Client: My target is an MmcB-related DNA repair protein from Alphaproteobacteria. The site spans strands, loops and a helical stretch, mixing hydrophobic and polar residues.

The target sequence is: MSDFHQPGQLLARGVCRHLSGYGFVAVEEFSPTRGLRIDVMGLGPKGELWVIECKSSRADFQSDTKWQGYLEWGDRYFWAVDMDFPTDLLPANTGLMIADQYGAEIMRMGPETKLPAARRRVLTHKFATYAARRLQALRDPQL

My starting minibinder is: MIVEEVQLVKMANPKLKKPYLLVLNAREGNVLKSFMAKLEIEEASEFTEKEVEKLAKKHGLTLSR

The predicted pose of the binder on its target:
Amino acid sequence: MSDFHQPGQLLARGVCRHLSGYGFVAVEEFSPTRGLRIDVMGLGPKGELWVIECKSSRADFQSDTKWQGYLEWGDRYFWAVDMDFPTDLLPANTGLMIADQYGAEIMRMGPETKLPAARRRVLTHKFATYAARRLQALRDPQL
Amino acid sequence: MIVEEVQLVKMANPKLKKPYLLVLNAREGNVLKSFMAKLEIEEASEFTEKEVEKLAKKHGLTLSR
């Protein structure tokens, strides 16, 4: 089967594989609010919500002028980039993962800013709903 | 910037002949940044302090021992 995945989707695949080793579950292309889409949202066993944004190149990162708006939608924020990415380009005080389509490794955790309880409840519910719809669509594509 | 953490990381990718990365996490005040190099080693036993010194020098980082 020919693989038409974009480079960022390959990074997301590896991130999701790695997160499972920490007891996290994850969904790709998660919308925390209208107008935003997170490449990977991770939900941890203690209710942690991690935002992971995948960048495939210097140009991909440099064109993103609004990434700071994602910080309020998780307890931690990570960049996920490949082995060839110039990591010293990435903003200070953010998390960092190195990934490829086979897996990922966390290089630094970055700061934790815990979500307010009300927002955590809303996002966890949205995560569950989104995940359930995706699962149902796999089982019954006609829905 | 002062290096606070040195990580030797093996990527899980089975297609990499040289799967090792060196990561230096460095800090100056409240600013934390990471510096990475792909290593030319195939086995962890080939890793030495010279690789750390090389990467730190490349980026002007101070090593704490």

Consultant: The structures here are computed, so every effect on binding is a prediction rather than a measurement. We compare each candidate with the template, meaning the best design so far.

Client: What about Lys33 to Ala? The lysine hydrogen-bonds to the target's Asp88 backbone and rests against its Ala92.

Consultant: That is predicted to weaken binding greatly, and no reliable bound arrangement emerges. Alanine is probably too short to replace either contact.

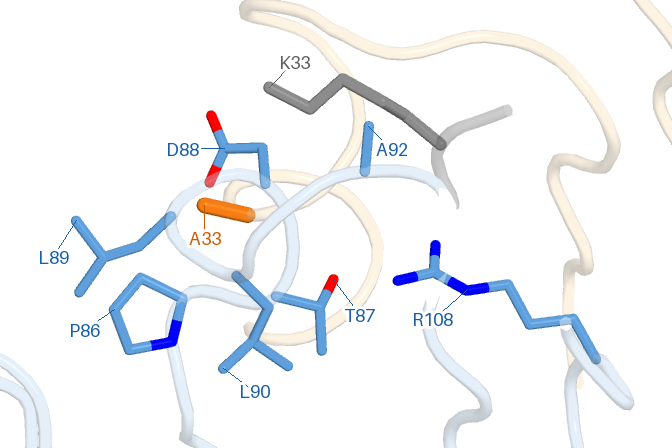
Lys33 to Ala is overlaid on the template's pose near target Asp88 and Ala92, with the old side chain gray, the new one orange and target residues blue. These views use one predicted model apiece and draw its polar contacts as dashes; a bond that most other predictions lack is treated as absent in the text.

Client: And Val23 to Leu? This valine, on the binder's second strand, touches target Met107.

Consultant: Predicted binding is about unchanged, so the template stays. Leucine keeps that hydrophobic contact without adding a partner, while binder Lys33 loses its hydrogen bond to target Asp88.

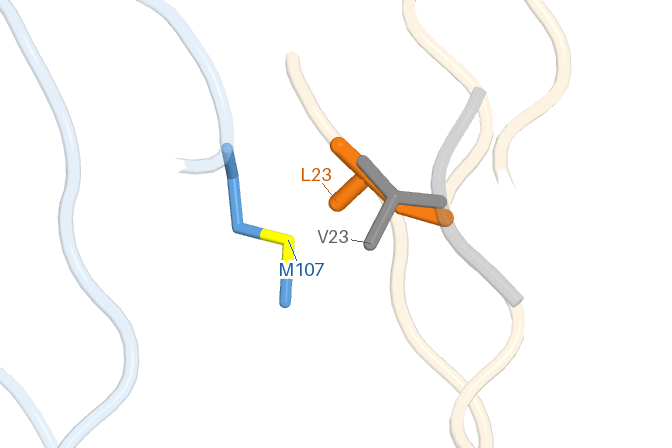
Val23 to Leu is shown beside target Met107.

Client: What if that same neighbor of target Met107 goes from Val23 to Tyr?

Consultant: It is predicted to bind worse. Tyrosine reaches target Ile98 as well as Met107, but its bulk or hydroxyl may suit this hydrophobic patch poorly.

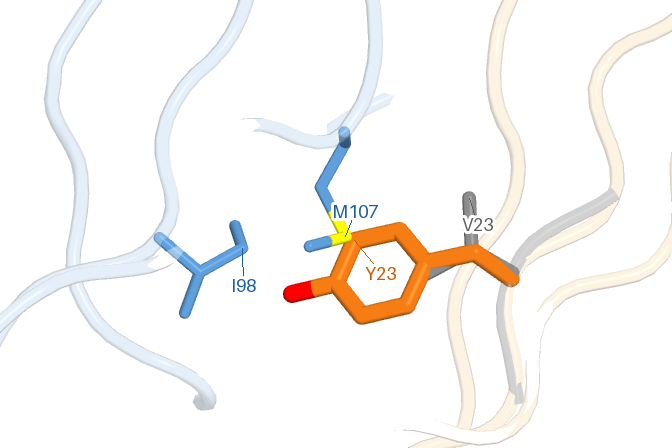
Val23 to Tyr appears with target Ile98 and Met107.

Client: Consider Met11 to Trp with Leu21 to Trp. The methionine contacts target Ile98 and Ala99, and the leucine contacts target Met83 and Ile98.

Consultant: Together they bring a large predicted loss, with no dependable placement on the target. Two big rings may overcrowd the patch, though neither can be blamed individually.

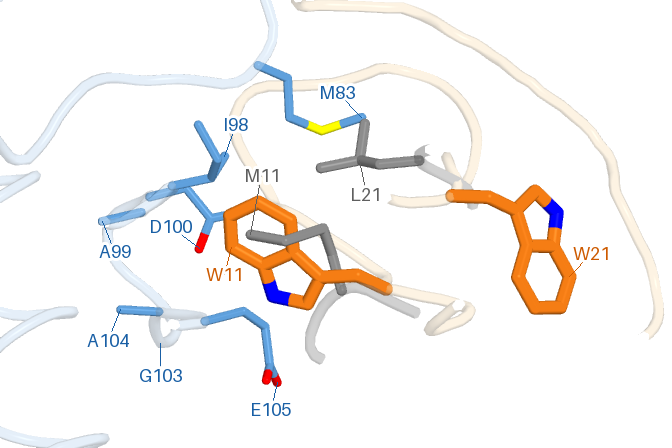
Met11 to Trp and Leu21 to Trp are overlaid on the template's pose near target Met83, Ile98 and Ala99.

Client: How about Met36 to Asn, on the binder's third strand? The methionine lies against target Met83, Thr87 and Ile98.

Consultant: This swap is predicted to strengthen binding and enters the template. Asparagine hydrogen-bonds to the backbones of target Phe85 and Thr87, and to that threonine's side chain. Its amide likely satisfies polar groups that methionine cannot. Contacts also shift in a binder loop, where Met11 trades target Ala99 for Asp100 and Ala12 meets target Tyr102.

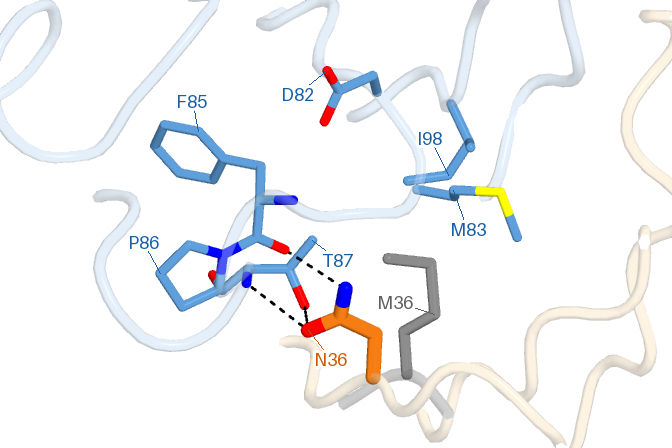
Met36 to Asn is shown among target Met83, Phe85, Thr87 and Ile98.

Client: What of Phe35 to Ile plus Asn36 to Arg? The phenylalanine leans on target Asp88, and the asparagine bonds to target Phe85 and Thr87.

Consultant: The pair is expected to reduce affinity sharply, and the complex becomes uncertain. Losing asparagine's hydrogen bonds is a plausible cause, but losing the ring may matter too.

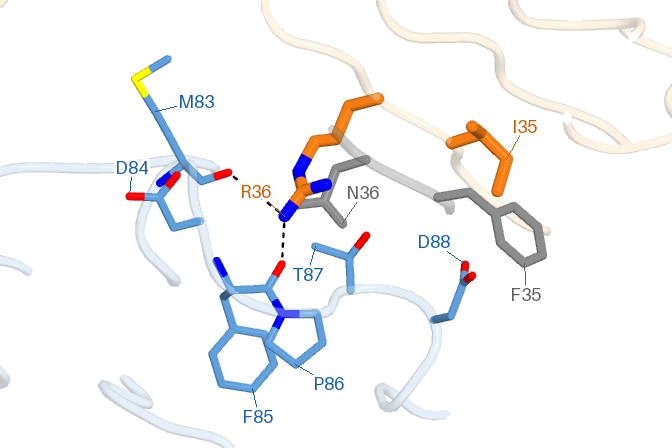
Phe35 to Ile and Asn36 to Arg appear near target Phe85, Thr87 and Asp88.

Client: And Ala12 to Gly? This loop alanine touches target Tyr102 and Gly103, and its backbone hydrogen-bonds to target Asp100.

Consultant: That is predicted to be harmful. Glycine only grazes target Tyr102, and the hydrogen bond disappears, perhaps because the loop is more flexible.

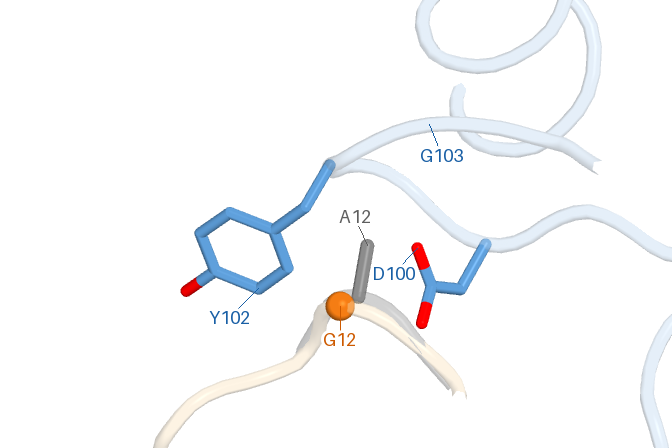
Ala12 to Gly is shown with target Asp100, Tyr102 and Gly103.

Client: Suppose Ala12 to Gly comes with Leu32 to Tyr? The leucine sits against target Arg108, with its backbone bonded to target Asn93.

Consultant: This candidate is predicted to bind far worse. Tyrosine keeps leucine's contacts, while glycine has no stable partner. Glycine alone costs less, so the ring probably adds a penalty, though its contacts don't show why.

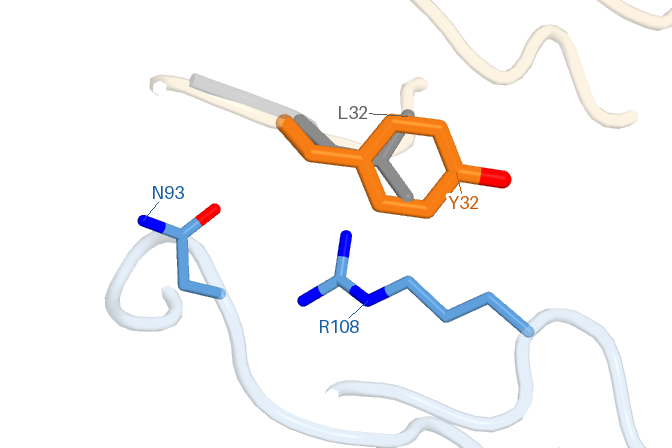
Leu32 to Tyr appears beside target Asn93 and Arg108.

Client: What about Asn30 to Asp? This loop residue's backbone hydrogen-bonds to target Asn93.

Consultant: It is expected to reduce affinity. The side chain gains a negative charge, yet the backbone bond survives, so the contacts leave the result unexplained.

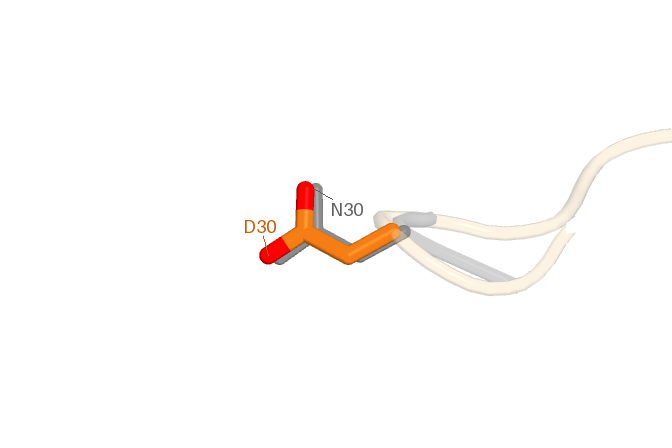
Asn30 to Asp is shown with no target residue close enough to draw.

Client: And Leu32 to Arg, where the leucine meets target Arg108 and Asn93?

Consultant: The predicted loss is large. The backbone bonds persist, but the contact with target Arg108 goes, plausibly because two positive side chains repel.

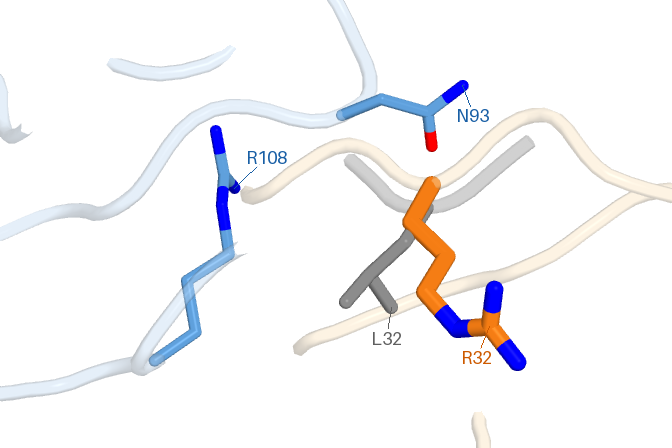
Leu32 to Arg is drawn with target Asn93 and Arg108.

Client: How does Asn25 to Tyr fare? The asparagine hydrogen-bonds to the backbone of target Met107.

Consultant: It is predicted to weaken binding severely, leaving no trustworthy pose. A long aromatic side chain probably cannot reproduce the short amide's bond to that target strand.

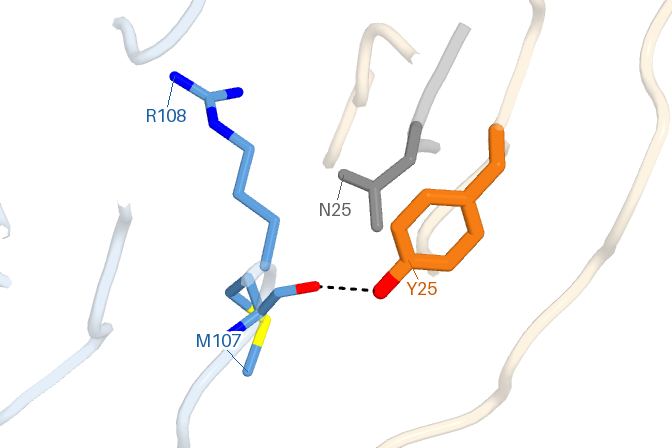
Asn25 to Tyr appears near target Met107 and Arg108.

Client: Take Met11 to Glu with Ser34 to Arg. The methionine touches target Met83, Ile98 and Asp100. The serine hydrogen-bonds to target Arg108 and, through its backbone, to target Thr87 and Asp88.

Consultant: They are predicted to be very harmful together, and the binder's position is unresolved. Either could be responsible, since glutamate would face a hydrophobic and acidic surface, and arginine another arginine.

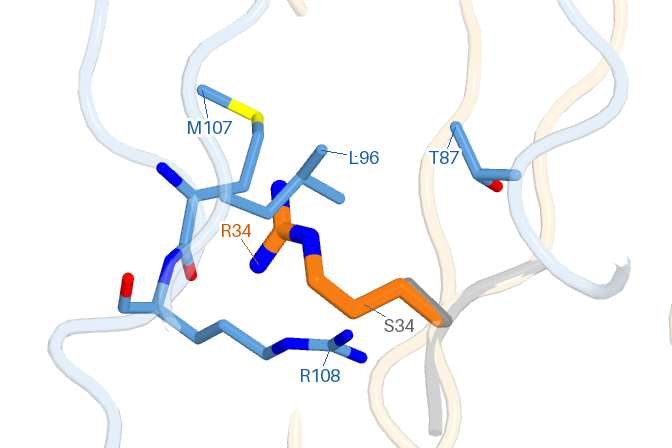
Ser34 to Arg is overlaid on the template's pose near target Thr87 and Arg108.

Client: What about Tyr20 to Ile with Lys33 to Asn? The tyrosine just brushes target Met83, while the lysine engages target Asp88 and Ala92.

Consultant: Affinity is expected to fall steeply. Isoleucine makes no lasting contact, and asparagine exchanges lysine's partners for a hydrogen bond to target Arg108. The shorter reach may hurt, though the isoleucine could also disturb the binder's fold.

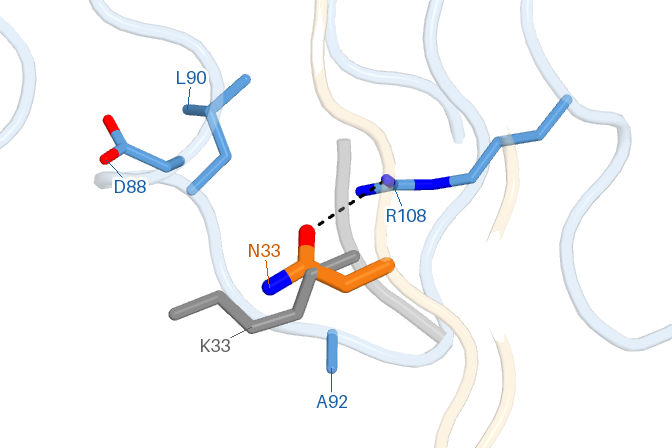
Lys33 to Asn is shown with target Asp88, Ala92 and Arg108.

Client: And Lys33 to Trp alone, at that same spot by target Asp88 and Ala92?

Consultant: That is predicted to bind much worse, with no convincing complex. Bulk apparently cannot substitute for lysine's flexible chain and hydrogen-bonding tip.

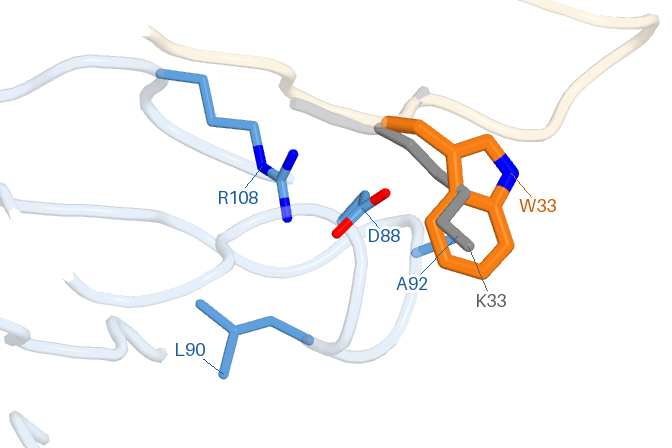
Lys33 to Trp appears among target Asp88, Leu90, Ala92 and Arg108.

Client: How about Pro19 to Val? This loop proline makes only glancing contact with target Met83.

Consultant: It brings a large predicted loss. Valine settles against target Met83, but binder Met11 loses target Met83 and Asp100, and binder Ala12 loses target Tyr102. Proline's rigidity may hold the loop in shape.

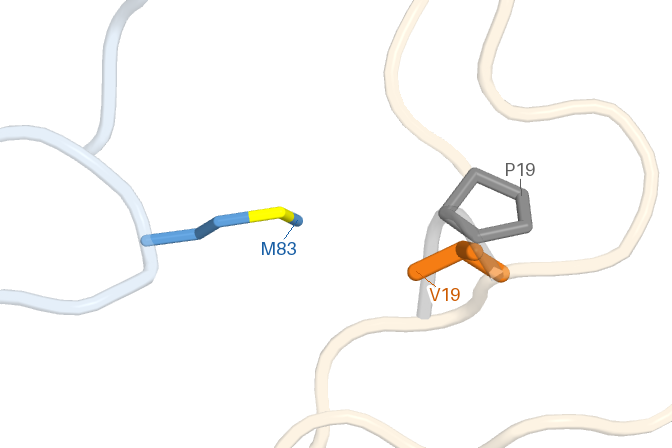
Pro19 to Val is drawn beside target Met83.

Client: What if Ala12 to Gly joins Asn30 to Asp? The alanine contacts target Asp100, Tyr102 and Gly103, and the asparagine's backbone bonds to target Asn93.

Consultant: The combination is expected to enhance affinity, although each swap alone is a predicted loss. Both enter the template. Here glycine retains the backbone bond to target Asp100, and aspartate the one to target Asn93. No new contact explains the gain.

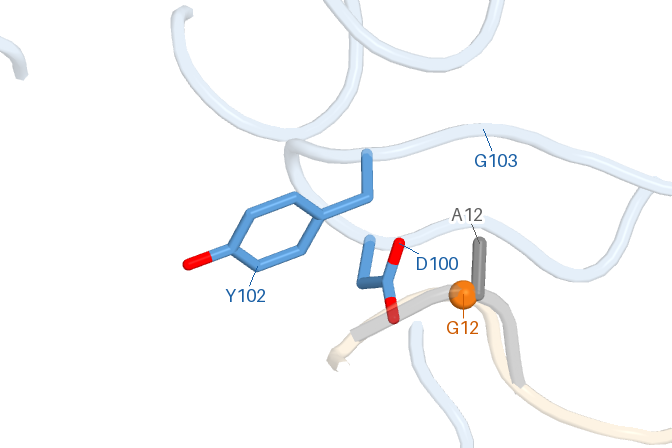
Ala12 to Gly appears near target Asp100, Tyr102 and Gly103.

Client: And Gln7 to Phe, on the binder's first strand? The glutamine touches target Met107 and hydrogen-bonds to its backbone.

Consultant: This is predicted to be helpful, and it becomes the template. Phenylalanine gives up the hydrogen bond but lies against target Met107, while binder Val9 loses touch with target Glu105. Aromatic rings pair well with methionine, which may outweigh those losses.

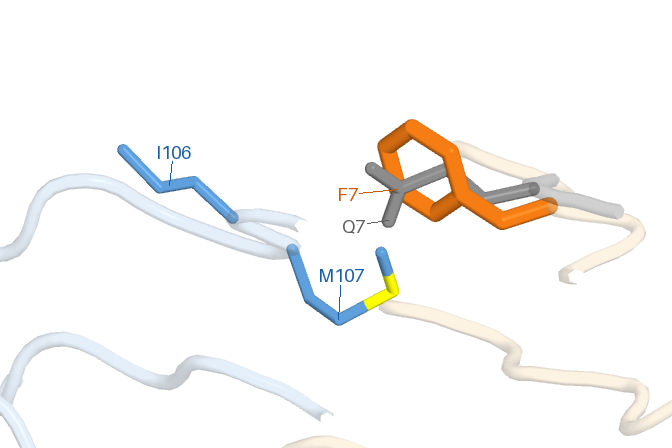
Gln7 to Phe is shown with target Ile106 and Met107.

Client: Which design is best overall?

Consultant: The one carrying Gln7 to Phe, Ala12 to Gly, Asn30 to Asp and Met36 to Asn. It is predicted to bind far better than the start, with a confidently modelled interface.

Its sequence is: MIVEEVFLVKMGNPKLKKPYLLVLNAREGDVLKSFNAKLEIEEASEFTEKEVEKLAKKHGLTLSR

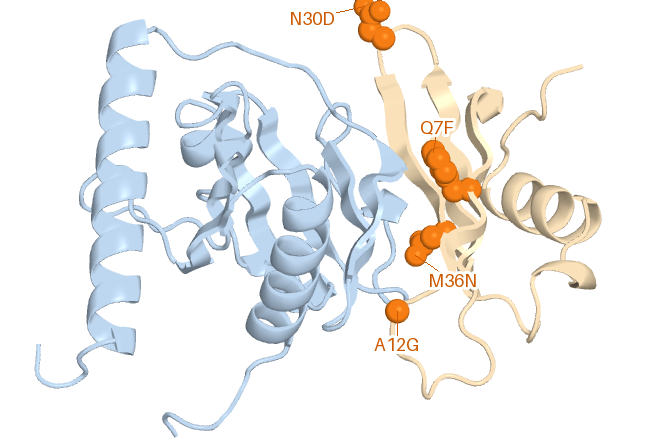
The whole final complex shows the target in pale blue and the binder in pale orange, with side chains that differ from the start as orange spheres.

Client: So what does this target want from a binder?

Consultant: The predictions favor hydrophobic cover for target Met83, Ile98 and Met107, supplied by a ring at binder position 7 and moderately sized side chains at 9, 11, 21 and 23. They also favor short amides at binder positions 25 and 36 that bond to the target's backbone.

Along the binder's third strand, they favor Leu32 and the small, polar Ser34 beside target Arg108, and the long Lys33 reaching target Asp88. Binder Lys38 keeps a salt bridge to target Asp84, though no swap probes it. In the binder's loops, they favor keeping Pro19 and adopting Gly12 and Asp30 only together.

They argue against large aromatics at binder positions 23, 25, 32 and 33, paired tryptophans at 11 and 21, shortening Lys33, and putting a positive charge at position 32, opposite target Arg108.